The target was thymidylate synthase from Phyllobacteriaceae.

Target sequence: MQQRVYAVASKDIVFESFDGEAVVLDLSSGKYFGFSDSGSRVWQALSSGVATEALVGAAAGAAKTSLADLESFVARLLDFGLLAPAETPAQPLSGELSAALAASNEPLKVDVHDDLADLIIVDPIHEVEEPLGWPAVKQA

Starting nanobody, numbered sequentially along the chain: QLQLVESGGGLVQAGGSMRLSCAASGRVIFFVVGWHRQAPGKQRELVAVIDIQGTAYDDSVKGRFTISRDNTKNTVYLQMNSLKVEDTAVYYCAAERFLNRRHEYWGQGTQVTVSS

Folding the sequences together gives this model.
Amino acid sequence: MQQRVYAVASKDIVFESFDGEAVVLDLSSGKYFGFSDSGSRVWQALSSGVATEALVGAAAGAAKTSLADLESFVARLLDFGLLAPAETPAQPLSGELSAALAASNEPLKVDVHDDLADLIIVDPIHEVEEPLGWPAVKQA
Amino acid sequence: QLQLVESGGGLVQAGGSMRLSCAASGRVIFFVVGWHRQAPGKQRELVAVIDIQGTAYDDSVKGRFTISRDNTKNTVYLQMNSLKVEDTAVYYCAAERFLNRRHEYWGQGTQVTVSS
């Protein structure tokens, strides 16, 4: 059976986990990506080289994630430029991550965030006009 | 949890310069990081802010202050030039996670005193 393996698309894609929630940054575009609980676990698995096919059993837990759901989620990650296909050998799914996936009740979800407007007015050209046209700084 | 420690404050003459540092216990690139200040008897105000998209400044400091980030040292700086007596305040470093604005982290503050 062909196993589909991925890797983080470039060095410009960086990520961390905060209280189990994955946050992914694309340094080239300035975009942020957030995930549902199950999405965070699948991101962690895929970005470390676990094959999509290896996740079906674990992800079928409380969220009832199918292979089709995984394929759709991966397609979104590819479209965002966060992952790329890899030819490396598949890595095993860790027991810890498998248990976290099985316990998740949320569907797979990834959201993109490219505005910080609530606290900051971001102007791509404000550095050029800093003395004259700096955006207003919103008080929190 | 993210811990923030400010340093670099002290006494400086008007017209002088000073650089504040905010050392973080985690990767600062994942946060919106700001410098705030509070003068005696005044409300705390956001002075400068940095994220992966850029920087922004309060009008009172534009052209004089520069916020920057060293991702290797996980440190955010505030370079303060052409200091005025009005810049005297306790300066606080603060950070928010991009996707959860309700988790704010604050340093303890560093005193900046500008004498004439």

All structures and binding effects described here were predicted by computation, and none was measured.

The first step combined Ile52Asp in the binder's CDR2 with Arg97Phe in CDR3 and was predicted to be severely damaging. Ile52 had rested against target Leu25, Gly30 and Tyr32, while Arg97 had met Phe18 and formed a salt bridge with Asp19. The variant could not be placed reliably. A carboxylate on a nonpolar patch, the removal of an ion pair, or both could have been responsible.

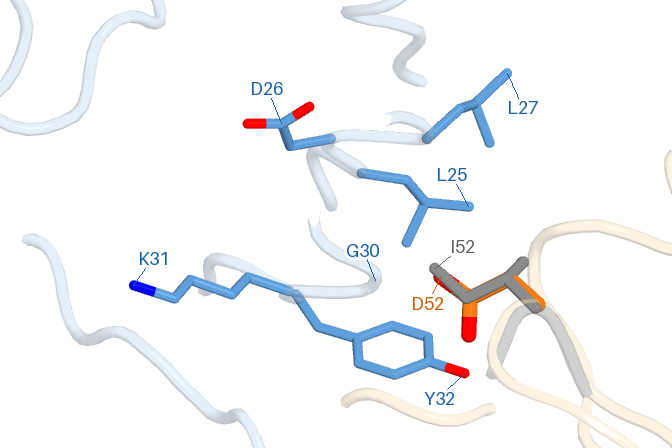
Ile52Asp is shown on the earlier pose, with the old side chain gray, the new one orange, and target residues including Leu25, Gly30 and Tyr32 blue. Here and below, any dashes link polar atoms that lie close in one sampled model; the discussion ignores those that don't recur across predictions.

Leu99Arg, in CDR3, was predicted to be neutral, so the starting design remained the current lead. Leucine had contacted target Val23 and His113; arginine kept only His113 but added a hydrogen bond to it. In the shifted pose, binder Arg97 gained a salt bridge to target Glu21. Polar gains may have offset the lost packing.

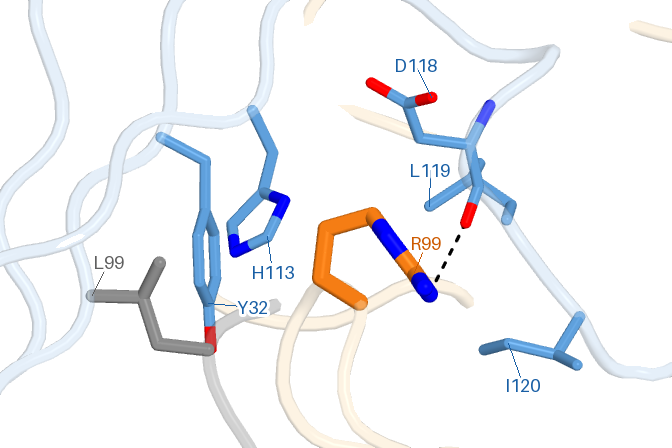
Leu99Arg is shown near target Tyr32, His113 and Asp118.

Glu96Ile, also in CDR3, was predicted to be beneficial and gave the new lead. Glutamate had lacked a steady partner, whereas isoleucine lay against target Trp134. As the pose adjusted, binder Ala94 also reached Trp134, and binder Arg97 paired with target Glu21. A nonpolar side chain probably suited the indole ring better than a charged one.

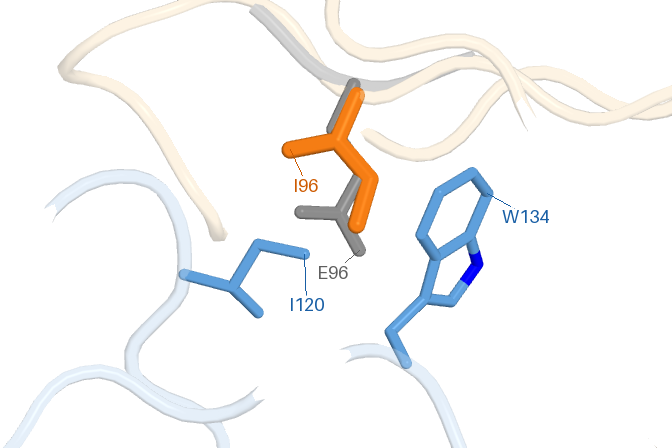
Glu96Ile is shown with target Ile120 and Trp134.

With Arg101Val in CDR3, the binder was less likely to bind, by the model, and the replacement was dropped. In the current lead, arginine had lain along target loop residues Ile120 and Ile121. Valine only grazed target Glu21, and the pose moved. The loss of reach or of positive charge may have accounted for the decline.

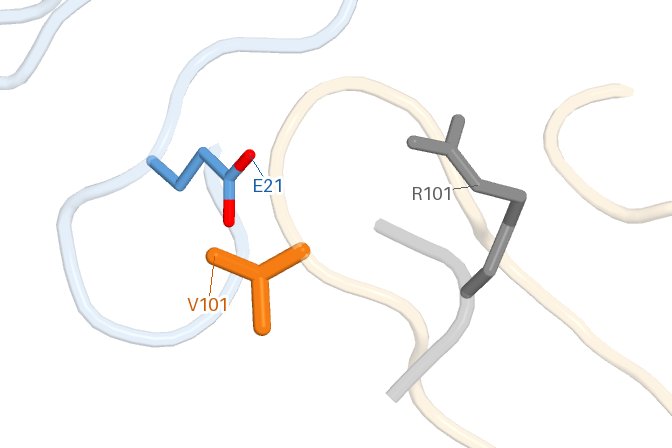
Arg101Val is shown beside target Glu21.

The next step, Ala56Thr in CDR2, was predicted to be deleterious and was not kept. Alanine had brushed target Leu116, and threonine made similarly faint contact with Val137 and Gln139. Binder Gln53 lost its packing against target Asp114, and binder Arg101 left target Ile121. Other contacts formed, however, so the cause was unclear.

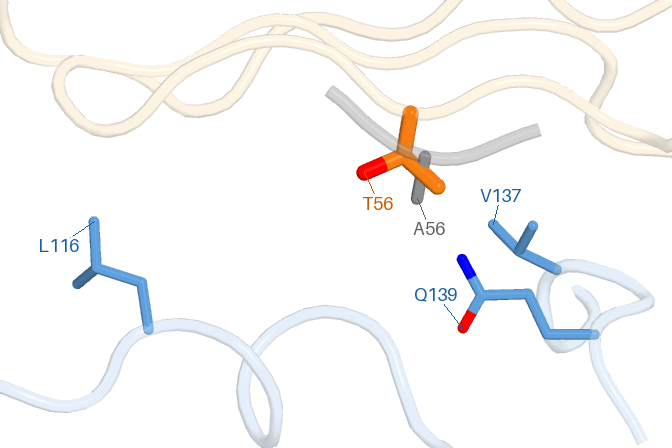
Ala56Thr is shown with target Leu116, Val137 and Gln139.

Phe30Tyr in CDR1, together with Ile96Trp, was predicted to be highly deleterious, and neither was retained. Phe30 had nestled among target strand residues Val14, Phe15, Glu16, Phe18, Val23 and Leu25, while Ile96 had met Trp134. No dependable pose emerged. Burying a hydroxyl at position 30 or crowding position 96 could each have been costly, but the pair did not separate these explanations.

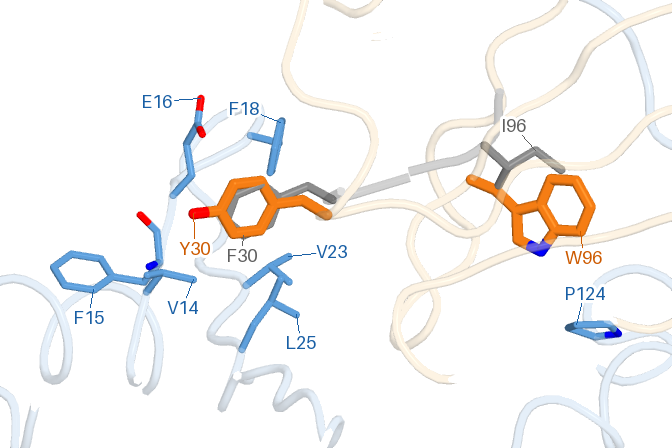
Phe30Tyr and Ile96Trp are shown with target residues including Phe18, Val23, Leu25 and Pro124.

Ala56Asp was predicted to be damaging, leaving the current lead unchanged. Aspartate settled against target Val122 in place of alanine's light contact with Leu116. The pose shifted, and binder Arg101 again lost target Ile121. Threonine had produced the same loss, suggesting that larger polar side chains here disturbed packing elsewhere.

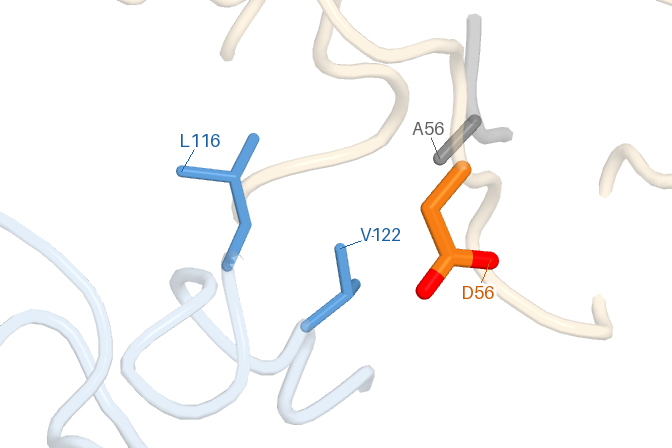
Ala56Asp is shown with target Leu116 and Val122.

Phe31Tyr, in CDR1, made the design more likely to bind, by the model, and was carried forward with Ile96. Phenylalanine had packed against target Phe18, which tyrosine only skimmed. Target Tyr32 gained contact with binder Leu99 and lost it with binder Ile52. The hydroxyl may have suited a partly exposed position, but the contacts did not explain the gain.

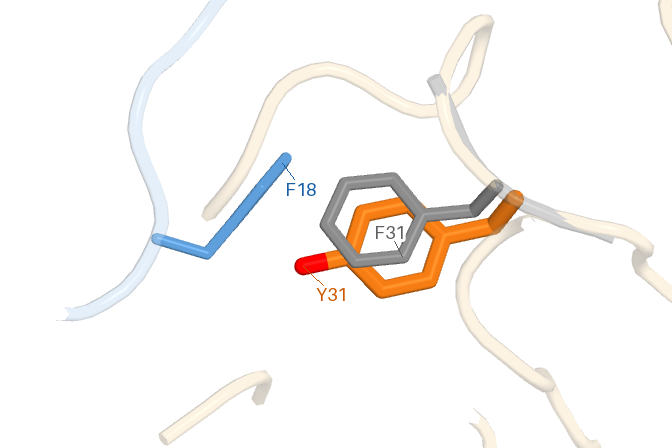
Phe31Tyr is shown beside target Phe18.

Arg101Lys was predicted to be tolerated, with no advantage, so arginine stayed. In the current lead it had hydrogen-bonded to the backbone of target Asp118 and Leu119 and leaned on Leu119. Lysine merely brushed target Glu21, as valine had. Their different outcomes suggested that a long, positive side chain mattered more than those particular loop contacts.

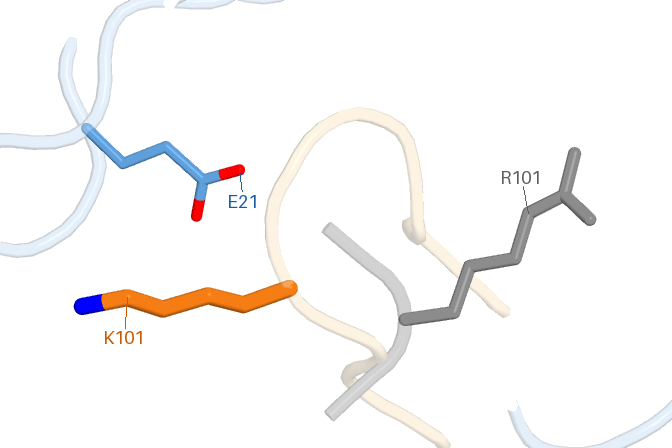
Arg101Lys is shown beside target Glu21.

The replacement Leu99Tyr was predicted to be deleterious and was set aside. Leucine had contacted target Tyr32 and His113, whereas tyrosine lay against Glu21 and Val23. Binder Phe98 also lost target Leu25, and binder Arg101 lost its packing on target Leu119. The rigid ring perhaps fitted less well than leucine or the flexible arginine, both of which had reached His113.

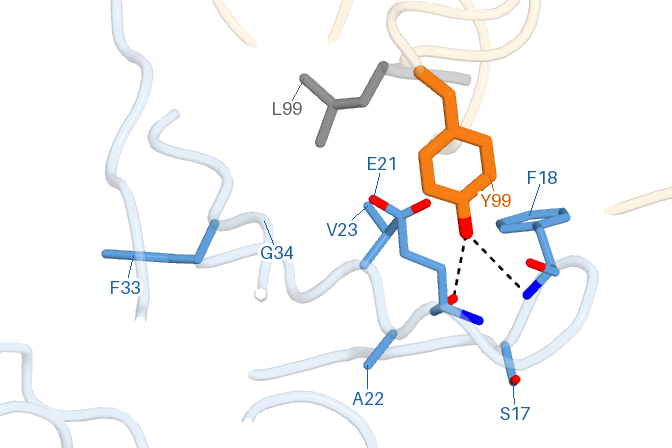
Leu99Tyr is shown among target residues including Phe18, Glu21 and Val23.

Pairing Ile52Pro with Ile96Val left the binder far less likely to bind, by the model, and the current lead stood. Ile52 had covered target Leu25, Leu27 and Gly30, of which proline kept only Leu25 in a shifted pose. Val96 still met target Trp134. The contacts pointed toward proline, which also constrains the backbone, although neither replacement was tried alone.

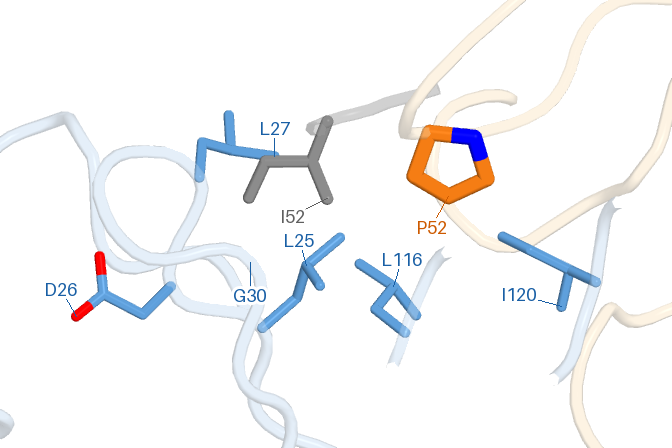
Ile52Pro is shown near target Leu25, Leu27 and Gly30.

Ala94Trp, at the base of CDR3, was predicted to be damaging and was not adopted. Both side chains contacted target Trp134, but with tryptophan the pose moved. Binder His36 lost Trp134, and binder Leu99 lost target Tyr32 and His113. The extra bulk seemed to displace existing contacts without finding a new partner.

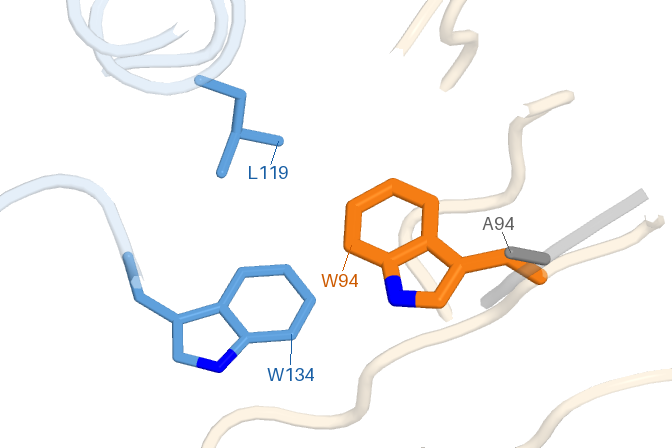
Ala94Trp is shown with target Leu119 and Trp134.

Phe30Pro was predicted to be strongly deleterious, and phenylalanine stayed. Its ring had spanned the target patch around Val14, Phe18, Val23 and Leu25, and the proline variant had no reliable placement. Proline probably could not fill that space and may also have distorted CDR1. This single replacement showed that position 30 was sensitive in its own right.

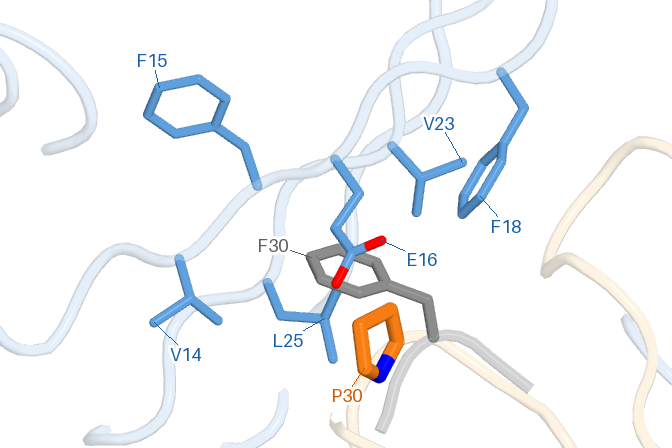
Phe30Pro is shown with target Val14, Phe15, Glu16, Phe18, Val23 and Leu25.

Gly34Thr in CDR1, combined with Phe98Leu in CDR3, was predicted to be advantageous, and both entered the current lead. Glycine had grazed target Trp134, while threonine had no steady target partner. Phe98 had contacted target Leu25, Tyr32 and Leu119, while leucine kept only Tyr32. These sparser contacts did not explain the gain. The shifted pose may have fitted more easily, but neither replacement could be credited alone.

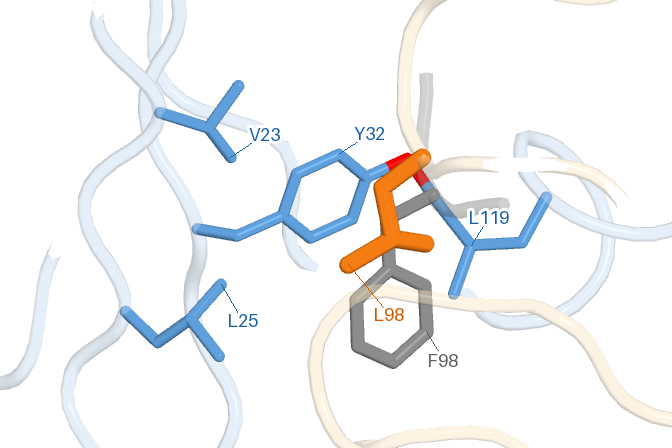
Phe98Leu is shown with target Val23, Leu25, Tyr32 and Leu119.

Ala56Gly was predicted to be neutral, and alanine was retained. Neither residue held a steady target contact, although the pose moved and binder Gln53 lost a hydrogen bond to the backbone of target Asp115. Removing the methyl group appeared easier to accommodate than the larger side chains tried on an earlier lead.

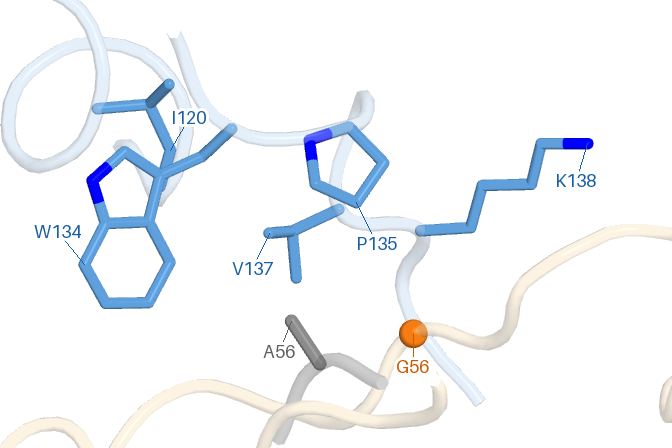
Ala56Gly is shown with target residues including Ile120, Trp134 and Val137.

The step joining Phe30Leu and Tyr31Gln was predicted to be severely damaging, and both were discarded. Phe30 had made broad contact with the target strands, while Tyr31 had only skimmed target Phe18. No trustworthy pose was obtained. Leucine may have been too small to replace the ring, though glutamine could also have contributed.

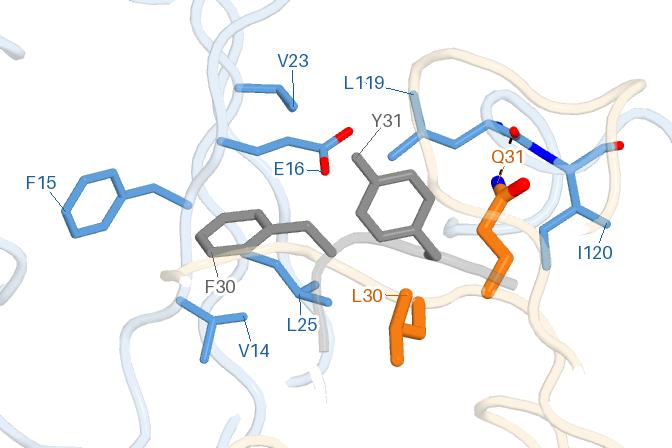
Phe30Leu and Tyr31Gln are shown with target residues including Val14, Phe15, Val23 and Leu25.

Gly54Asp, in CDR2, was predicted to be tolerated but did not displace the current lead. Glycine had lacked a steady contact, and aspartate lightly touched target Asp115 and Leu116. As the pose shifted, binder Gln53 exchanged hydrogen bonds to the backbone of those residues for bonds to the backbone of target Leu27 and Ser28, plausibly an even trade.

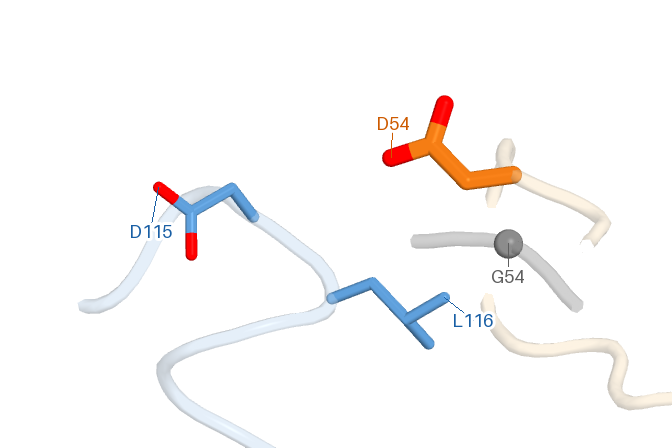
Gly54Asp is shown beside target Asp115 and Leu116.

The highest-ranked variant of the series carried Phe31Tyr, Gly34Thr, Glu96Ile and Phe98Leu. By the model, it was far more likely to bind than the starting design, and its interface was predicted with confidence.

Its sequence: QLQLVESGGGLVQAGGSMRLSCAASGRVIFYVVTWHRQAPGKQRELVAVIDIQGTAYDDSVKGRFTISRDNTKNTVYLQMNSLKVEDTAVYYCAAIRLLNRRHEYWGQGTQVTVSS

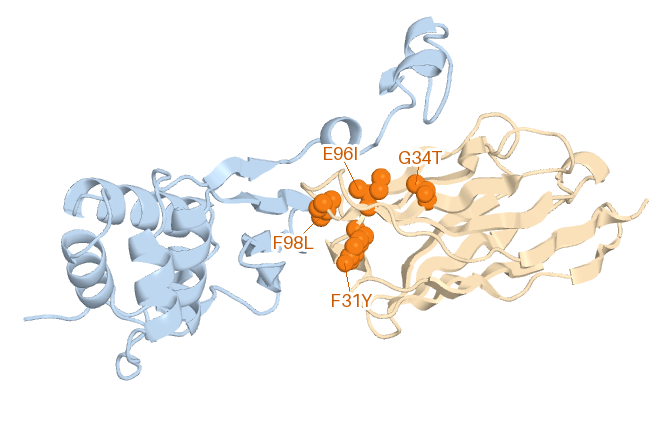
The whole complex is shown with the target pale blue, the binder pale orange, and side chains that differ from the start as orange spheres.

Overall, the predictions favored a binder that covered the target's nonpolar strand surface. Phe30 made the broadest contact, including target Phe18, Val23 and Leu25, while binder Ile29 and Ile52 also met Leu25. Leucines at binder positions 98 and 99 covered target Tyr32, with Leu99 extending to Val23 and His113. Polar contacts complemented this packing: binder Arg27 and Arg97 formed salt bridges with target Glu16 and Glu21, respectively, and binder Gln53 hydrogen-bonded to the target backbone at Gly30, His113, Asp115 and Leu116.

Elsewhere in the binder, the predictions favored isoleucine over glutamate at 96, tyrosine at 31, Thr34 together with Leu98, small residues at 56 and 94, and a long, positive side chain at 101. They disfavored threonine or aspartate at 56, tryptophan at 94, tyrosine at 99 and valine at 101. The largest predicted losses all came in variants that replaced Phe30 or Ile52, although only Phe30Pro was tested without a second replacement.